The target is a helix-turn-helix protein from an unclassified Bacillus.

Target sequence: MGGDAVKLTLNVEKVKEYMKFKGWDERALAEEMGVSYEQVYRVFRGLRNPGNEFIAKILKTCAGADFEQLFIFDEVLPKGNDDSNINF

Starting nanobody, numbered sequentially rather than by an antibody scheme: QVKLEESGGGSVQTGGSLRLTCAASGRTDLIYKMGWFRQAPGKEREFVSGINSFDGRTGYADSVKGRFTISRDNAKNTVDLQMNSLKPEDTAIYYCAALVFRSSGGDIYLYIYWGQGTQVTVSS

Structure prediction before any mutation:
């Protein structure tokens, strides 16, 4: 970890809302993402944290969603962190 | 993980135009936003313009609205800043920046990556 960073968590509930909009269950989401159902199952239940490949695929698969809602920022977008370089 | 290379800087007279290009390589599929910052001598680095890599929404600093346009080419993994109606106060080093998702130690992070910068000089 080096330099400026902001920590965030996948907002599984918002992903599920988008899935409901698309008519997808977890198996359909896994198929759309090109990952195993087991990986979706484990990530959604907090049994495994998402890795870079999972993040890349969920961002691509859920591109129609409001991206800011798909993640929980540990702080409100780093306004409370005075590093304005993260506030695009 | 992500490397950014700027081009297109140079010198121009007041009222002129320049087009900056930033080329991204590496894990470009994890780029959340790309954009431009600038730093004039004796001043802090400031935001100029940004674009969301997924939905294409753009943002601009008030000082450049209406004069600068950011655009992207996903096939080339490039972001351009078209700068029109340039003023002497636009003189600065312009840096490309990318906010990038990274999973590390079981957590998800957004990191900022910087280019080397390209000089823009606007003469009276």
């Amino acid at each position: 970890m080096g330099g400026d960073a902001v920590k965030l968590t996948l907002n599984v509930e918002k992903v599920k809302e988008y899935m409901k909009f698309k008519g997808w269950d977890e198996r359909a989401l896994a198929e759309e993402m090109g990952v195993s159902y087991e990986q979706v199952y484990r990530v959604f239940r907090g049994l495994r944290n998402p890795g870079n490949e999972f993040i890349a695929k969920i961002l691509k698969t859920c591109a129609g969603a409001d991206f800011e809602q798909l993640f929980i920022f540990d702080e409100v977008l780093p306004k409370g962190n005075d590093d304005s370089n993260i506030n695009f | 993980q992500v490397k950014l290379e700027e081009s297109g800087g140079g010198s121009v007279q007041t009222g002129g135009s320049l087009r900056l290009t930033c080329a991204a390589s590496g894990r470009t599929d994890l780029i959340y936003k790309m954009g431009w910052f600038r730093q004039a001598p004796g001043k802090e680095r400031e935001f100029v313009s940004g674009i969301n890599s997924f939905d294409g929404r753009t943002g601009y600093a008030d000082s450049v609205k209406g004069r600068f346009t950011i655009s992207r080419d996903n096939a080339k993994n490039t972001v351009d800043l078209q700068m029109n109606s340039l003023k002497p106060e636009d003189t600065a080093i312009y840096y490309c920046a990318a906010l990038v998702f990274r999973s590390s130690g079981g957590d998800i992070y957004l990191y900022i990556y910087w280019g080397q910068g390209t000089q823009v000089t606007v003469s009276s």

All structures and outcomes here come from computer prediction, not measurement, and real binding may differ.

## Mutant 1: L30I/Y111G

Q: What happens when L30I in CDR1 is combined with Y111G in CDR3?

A: Predicted affinity is lower than for the starting design, which remains the baseline. Leu30 lies against the target's helical Asn52, Ile55 and Ala56, whereas isoleucine reaches only Asn52. Glycine gives up the tyrosine's packing against target Met1 and Ala5, and the hydrogen bond from binder Tyr32 to target Glu68 also disappears. Either mutation could be responsible.

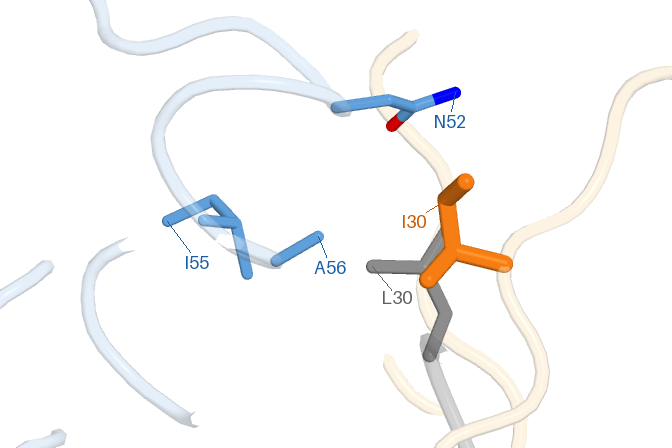
L30I beside Asn52, Ile55 and Ala56, with the old side chain gray, the new one orange and target residues blue. Only one of the repeated predictions is pictured each time, with dashes for its possible hydrogen bonds; only those that persist from model to model count as bonds in the text.

## Mutant 2: Y109W

Q: How does a larger aromatic residue, Y109W, fare in CDR3?

A: It is predicted to bind more tightly and becomes the baseline. Tyrosine rests against target Lys7 alone, while tryptophan also covers Ala5 and Val6. Neighboring binder residues pair with this target strand through their backbones, and the broader ring probably adds buried surface alongside that pairing.

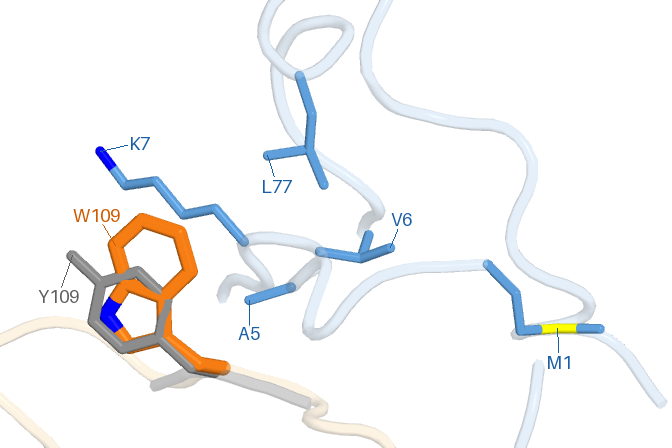
Y109W with target Ala5, Val6 and Lys7.

## Mutant 3: D29L

Q: What does D29L do in CDR1?

A: The mutant underperforms in silico and is dropped. Asp29 touches target Ala56 and sits near the like-charged Glu53, so removing its charge might seem helpful. Yet leucine finds no consistent partner, and binder Arg27 loses its salt bridge to Glu53. Aspartate may help hold the loop in position for that bridge.

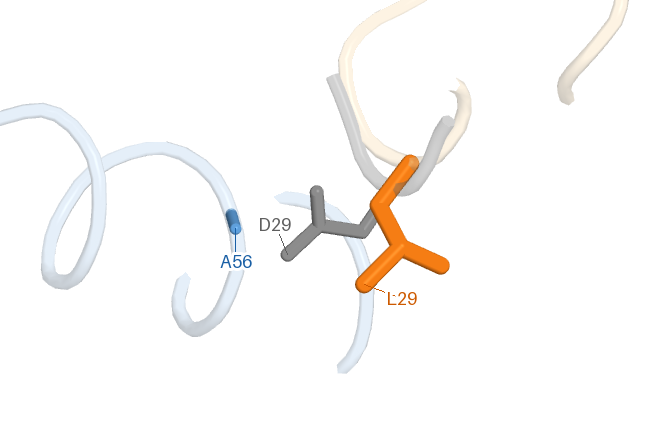
D29L near target Ala56.

## Mutant 4: I108L

Q: Does the shape of the side chain matter in the CDR3 swap I108L?

A: Predicted affinity is about the same, and Ile108 stays. Both isomers hydrogen-bond to the backbone of target Leu8 and nestle against Leu8 and Ile55. Leucine trades contact with Pro50 for Phe71, so this hydrophobic patch seems to accept either shape.

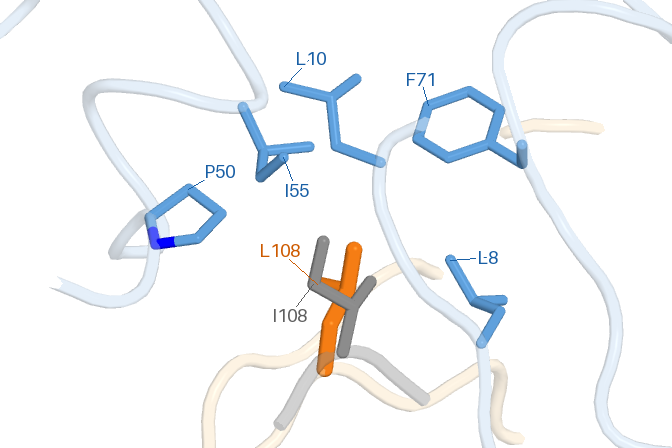
I108L among target Leu8, Pro50, Ile55 and Phe71.

## Mutant 5: Y111V

Q: What comes of Y111V in CDR3?

A: This mutant outperforms the baseline in silico and replaces it. Tyrosine leans on target Ala5, while valine only grazes Asp4 and Ala5, so contacts do not explain the gain. One possibility is that β-branched valine favors the extended backbone needed for strand pairing, which the flexible glycine of mutant 1 would not.

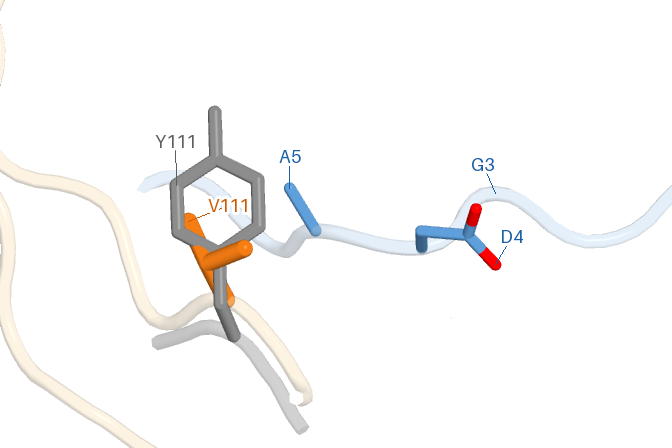
Y111V beside target Asp4 and Ala5.

## Mutant 6: I112L

Q: And I112L, at the next position of CDR3?

A: The prediction is essentially unchanged, so the baseline keeps Ile112. Leucine preserves the packing and backbone hydrogen bond with target Asp4, and touches Asn85 in place of Ile86 in the target's tail. A main-chain bond is available to either isomer, which may explain the tolerance.

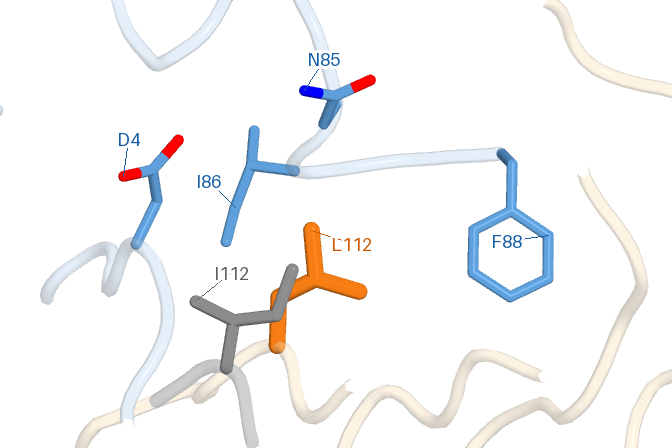
I112L with target Asp4, Asn85 and Ile86.

## Mutant 7: G35L

Q: What follows from adding a side chain in CDR1 with G35L?

A: The mutant is predicted to bind more weakly and is set aside. Gly35 hardly meets target Phe88, and leucine does press against it. However, binder Phe37 loses Phe88, while Leu99 and Leu110 lose target Ile86 and Val6. The glycine probably leaves room for the target's ring to settle against the framework.

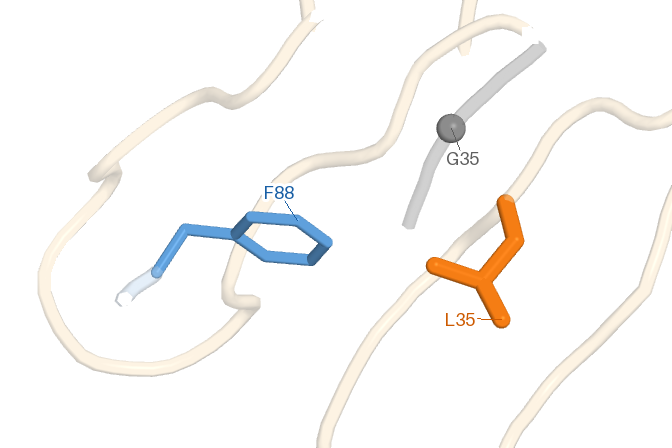
G35L next to target Phe88.

## Mutant 8: R27Y

Q: How does R27Y in CDR1 compare with the baseline?

A: Predicted affinity falls, and Arg27 is retained. Arginine forms a salt bridge with Glu53 on the target helix, whereas neutral tyrosine makes no lasting contact. Binder Asp29 also slips off target Ala56. This spot appears to reward charge pairing more than aromatic surface.

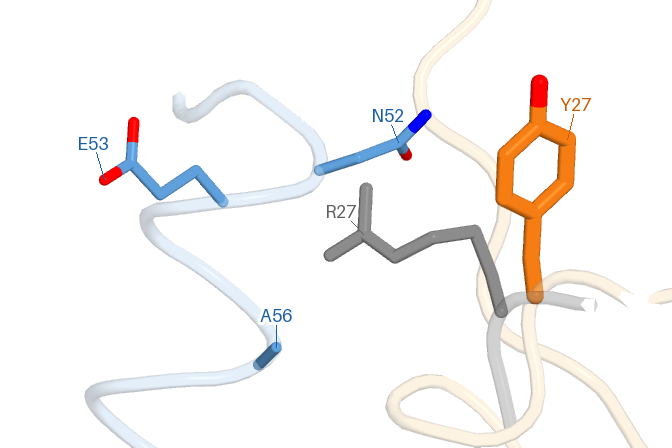
R27Y near target Asn52, Glu53 and Ala56.

## Mutant 9: I108E/I112R

Q: What if I108E/I112R puts charges into CDR3?

A: Predicted affinity is much lower, and neither mutation is kept. Glu108 hydrogen-bonds to the backbone of target Gly51 and Asn52 but loses side-chain packing with Leu8. Arg112 gains a salt bridge to target Asp4. The binder also sits differently, with Asp29 and Leu30 leaving target Ala56. Placing a carboxylate in a hydrophobic patch is a plausible cost, though neither mutation is tested alone.

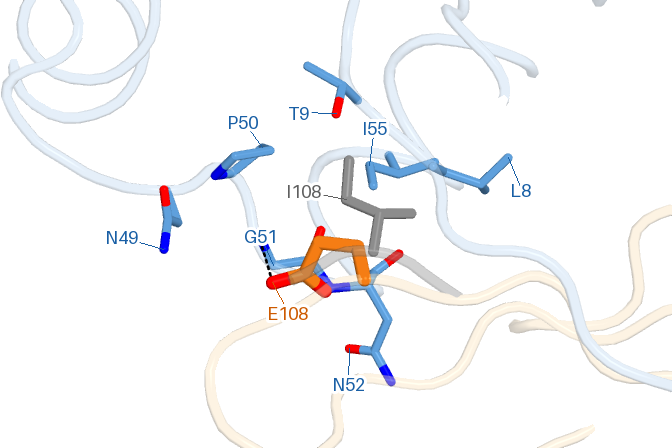
I108E among target Leu8, Pro50, Gly51, Asn52 and Ile55.

## Mutant 10: G35F/F54L

Q: What is the effect of pairing G35F in CDR1 with F54L in CDR2?

A: The pair underperforms in silico and is not adopted. Phe35 reaches target Ile86 and Phe88, and binder Lys33 and Asn52 add hydrogen bonds to that tail. But binder Phe37 again loses Phe88, suggesting the same crowding as with Leu35. Leu54 keeps target Phe67 and gives up Leu59, which may also contribute.

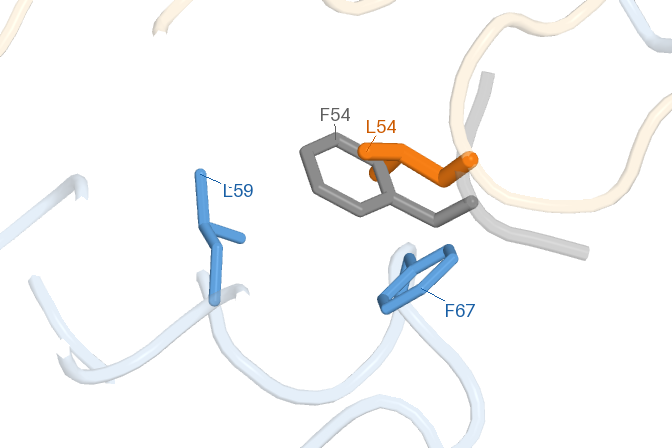
F54L beside target Leu59 and Phe67.

## Mutant 11: D29Q

Q: How does a neutral polar residue do in CDR1, with D29Q?

A: It is predicted to bind far more weakly, so Asp29 stays. Glutamine still touches target Ala56, and binder Tyr32 gains a hydrogen bond to target Glu68. As with Leu29, though, the bridge from binder Arg27 to target Glu53 breaks. That again suggests a supporting role for aspartate, but the contacts do not explain why this drop is so large.

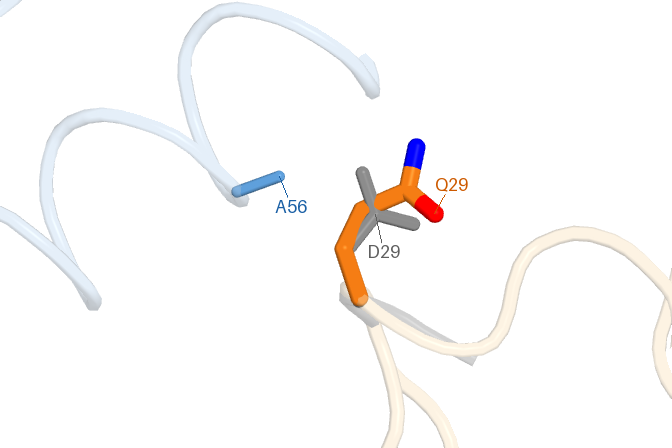
D29Q next to target Ala56.

## Mutant 12: F54N/R102D

Q: What results from F54N in CDR2 together with R102D in CDR3?

A: Predicted affinity is higher, and both mutations enter the baseline. Asn54 gives up the phenylalanine's contact with target Leu59, keeps Phe67 and hydrogen-bonds to the backbone of Ala65, something Leu54's side chain could not do. Position 102 only brushes target Asn52, before and after. Binder Arg57 gains a salt bridge to target Asp66, and Ser103 gains hydrogen bonds to the backbone of Gly51 and Asn52. These polar links may account for the gain, but the credit cannot be divided between the mutations.

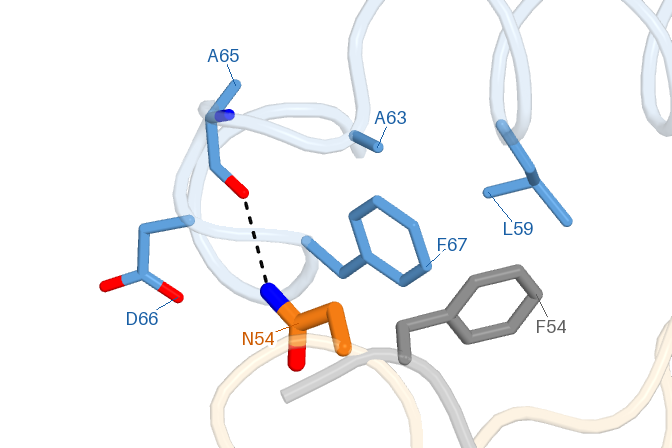
F54N with target Leu59, Ala65, Asp66 and Phe67.

## Mutant 13: I108L/I112L

Q: What happens when the CDR3 swaps I108L/I112L are made together?

A: The mutant is level with the baseline in silico and is not carried forward. Both backbone bonds to the target strand persist. Leu108 again exchanges target Pro50 for Phe71, and Leu112 picks up Ile86, while binder Leu110 loses its packing with Val6 and Leu8. The gains and losses seem to balance.

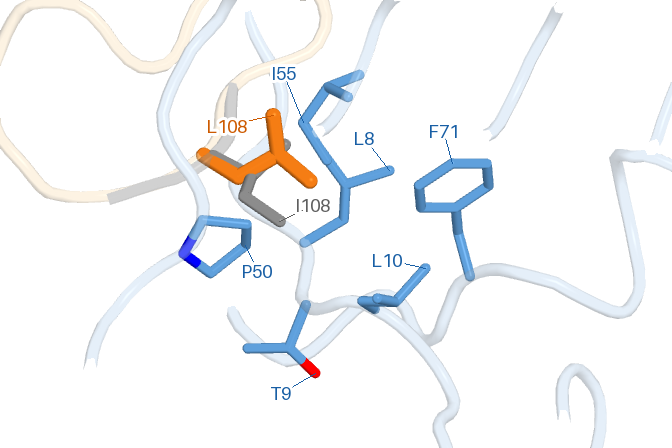
I108L among target Leu8, Thr9, Pro50, Ile55 and Phe71.

## Mutant 14: G50K/D107E

Q: How does G50K in CDR2 fare alongside D107E in CDR3?

A: Predicted affinity hardly moves, and the baseline stands. Glu107 keeps the aspartate's salt bridge to target Lys7, so either acid appears to serve. Where Gly50 scarcely reaches target Phe88, lysine lies against it and hydrogen-bonds to its backbone, without evident benefit.

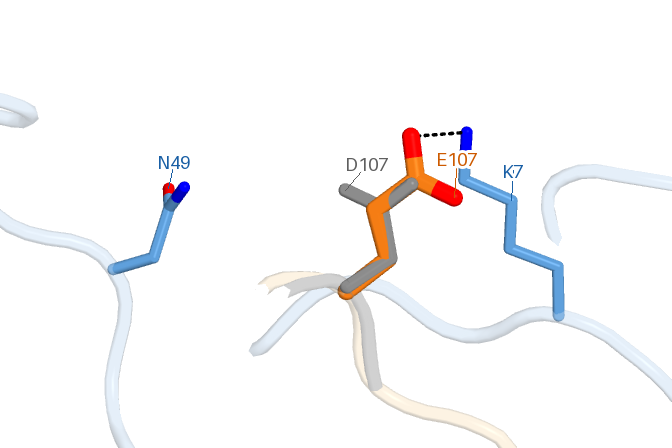
D107E with target Lys7 and Asn49.

## Mutant 15: K33S/L110F

Q: What does K33S in CDR1 do when joined by L110F in CDR3?

A: The mutant underperforms severely in silico and is discarded. No reliable binding arrangement is predicted, so its contacts cannot be described. In the baseline, Lys33 forms a salt bridge with target Glu68 and holds Phe88, while Leu110 pairs with the backbone of Val6 and fits against Val6 and Leu8. Serine may be too short, phenylalanine too bulky, or both.

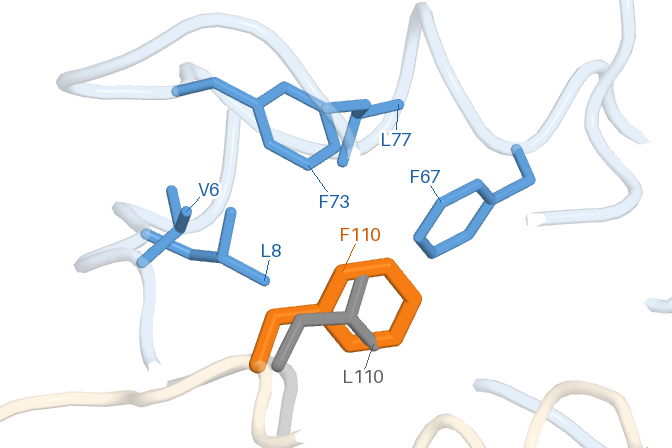
L110F with target Val6, Leu8, Phe67 and Phe73.

## Mutant 16: L30F/G35N

Q: What about L30F/G35N, both in CDR1?

A: Predicted affinity drops sharply, and both are left behind. Phe30 touches target Glu53 but loses Ile55, as Ile30 did. Asn35 finds no stable partner. The binder moves on the target, Lys33 loses its hydrogen bond to target Phe88, and Phe37 once more loses that ring. Poorer fit at the helix and crowding at the tail could each contribute.

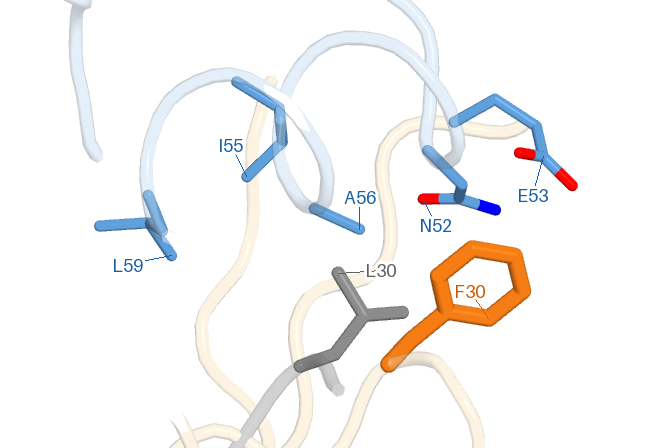
L30F along target Asn52, Glu53, Ile55 and Ala56.

## Mutant 17: R27K

Q: How does exchanging one positive residue for another, R27K, play out in CDR1?

A: The mutant is predicted to bind more weakly, so arginine stays. Lysine only skims target Asn52 and misses the salt bridge to Glu53. Binder Arg57 also loses target Asp66. Taken with Tyr27, this suggests that arginine's reach and broad guanidinium group matter along with its charge.

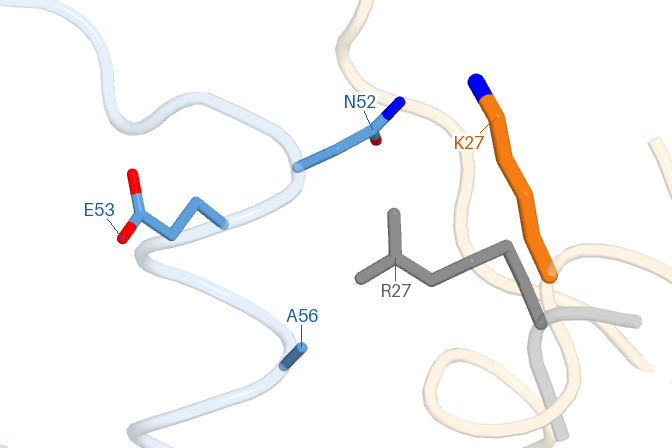
R27K near target Asn52, Glu53 and Ala56.

## Mutant 18: G50K

Q: What does G50K in CDR2 do by itself?

A: There is no clear change in predicted affinity, and Gly50 remains. Lysine and binder Ile112 both gain contact with target Phe88, while the bridge from binder Arg57 to target Asp66 is lost. As in mutant 14, extra contact with Phe88 brings no net advantage.

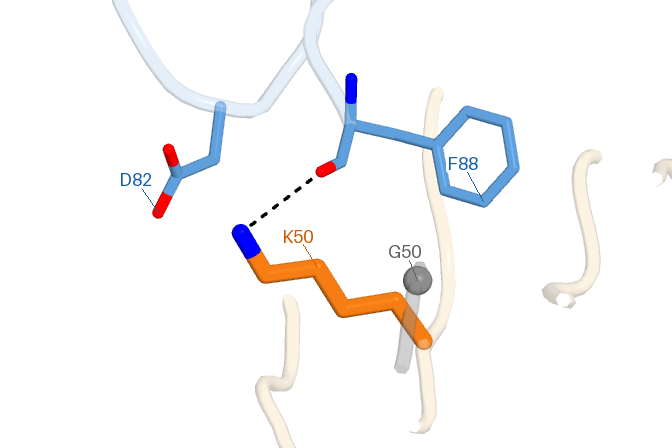
G50K with target Asp82 and Phe88.

## The resulting design

The best design overall is mutant 12, which carries F54N/R102D/Y109W/Y111V. It is predicted to bind far more tightly than the starting nanobody, with a confidently modelled interface.

Final sequence: QVKLEESGGGSVQTGGSLRLTCAASGRTDLIYKMGWFRQAPGKEREFVSGINSNDGRTGYADSVKGRFTISRDNAKNTVDLQMNSLKPEDTAIYYCAALVFDSSGGDIWLVIYWGQGTQVTVSS

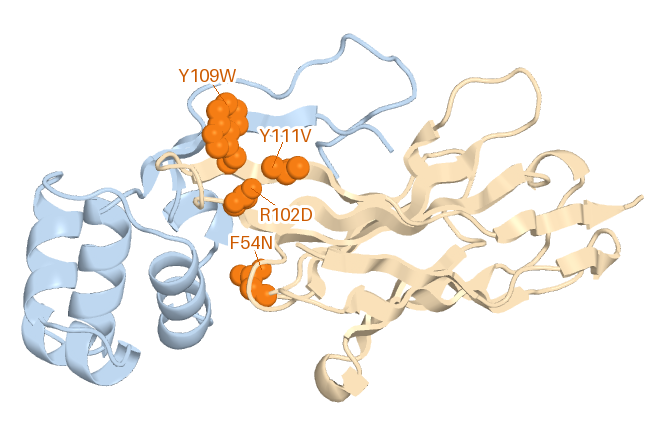
The final complex, with the target pale blue, the binder pale orange and side chains that differ from the start as orange spheres.

## What this target wants

Along the target's Asp4–Leu8 strand, the predictions favor a CDR3 that pairs backbone to backbone through positions 108, 110 and 112. They support an acid at 107 for target Lys7, tryptophan at 109, valine at 111, and isoleucine or leucine at 108 and 112. Binder Phe101 and Leu110 add hydrophobic packing around target Leu8, though neither is varied alone.

At the target's Asn52–Ala56 helical surface, the favored binder residues are Arg27 for Glu53, Asp29 beside it, and probably Leu30. Binder Asn54 and Asp102 are favored as a pair, accompanied by hydrogen bonds to exposed target backbone. Target Phe88 rests among binder Lys33, Phe37, Phe47, Ala97 and Leu99, with Gly35 apparently leaving it room.

The predictions disfavor side chains at 35 and mutations that break the bridge from binder Arg27 to target Glu53. They also argue against the combinations I108E/I112R and K33S/L110F. New contacts often bring no predicted gain when they displace existing ones.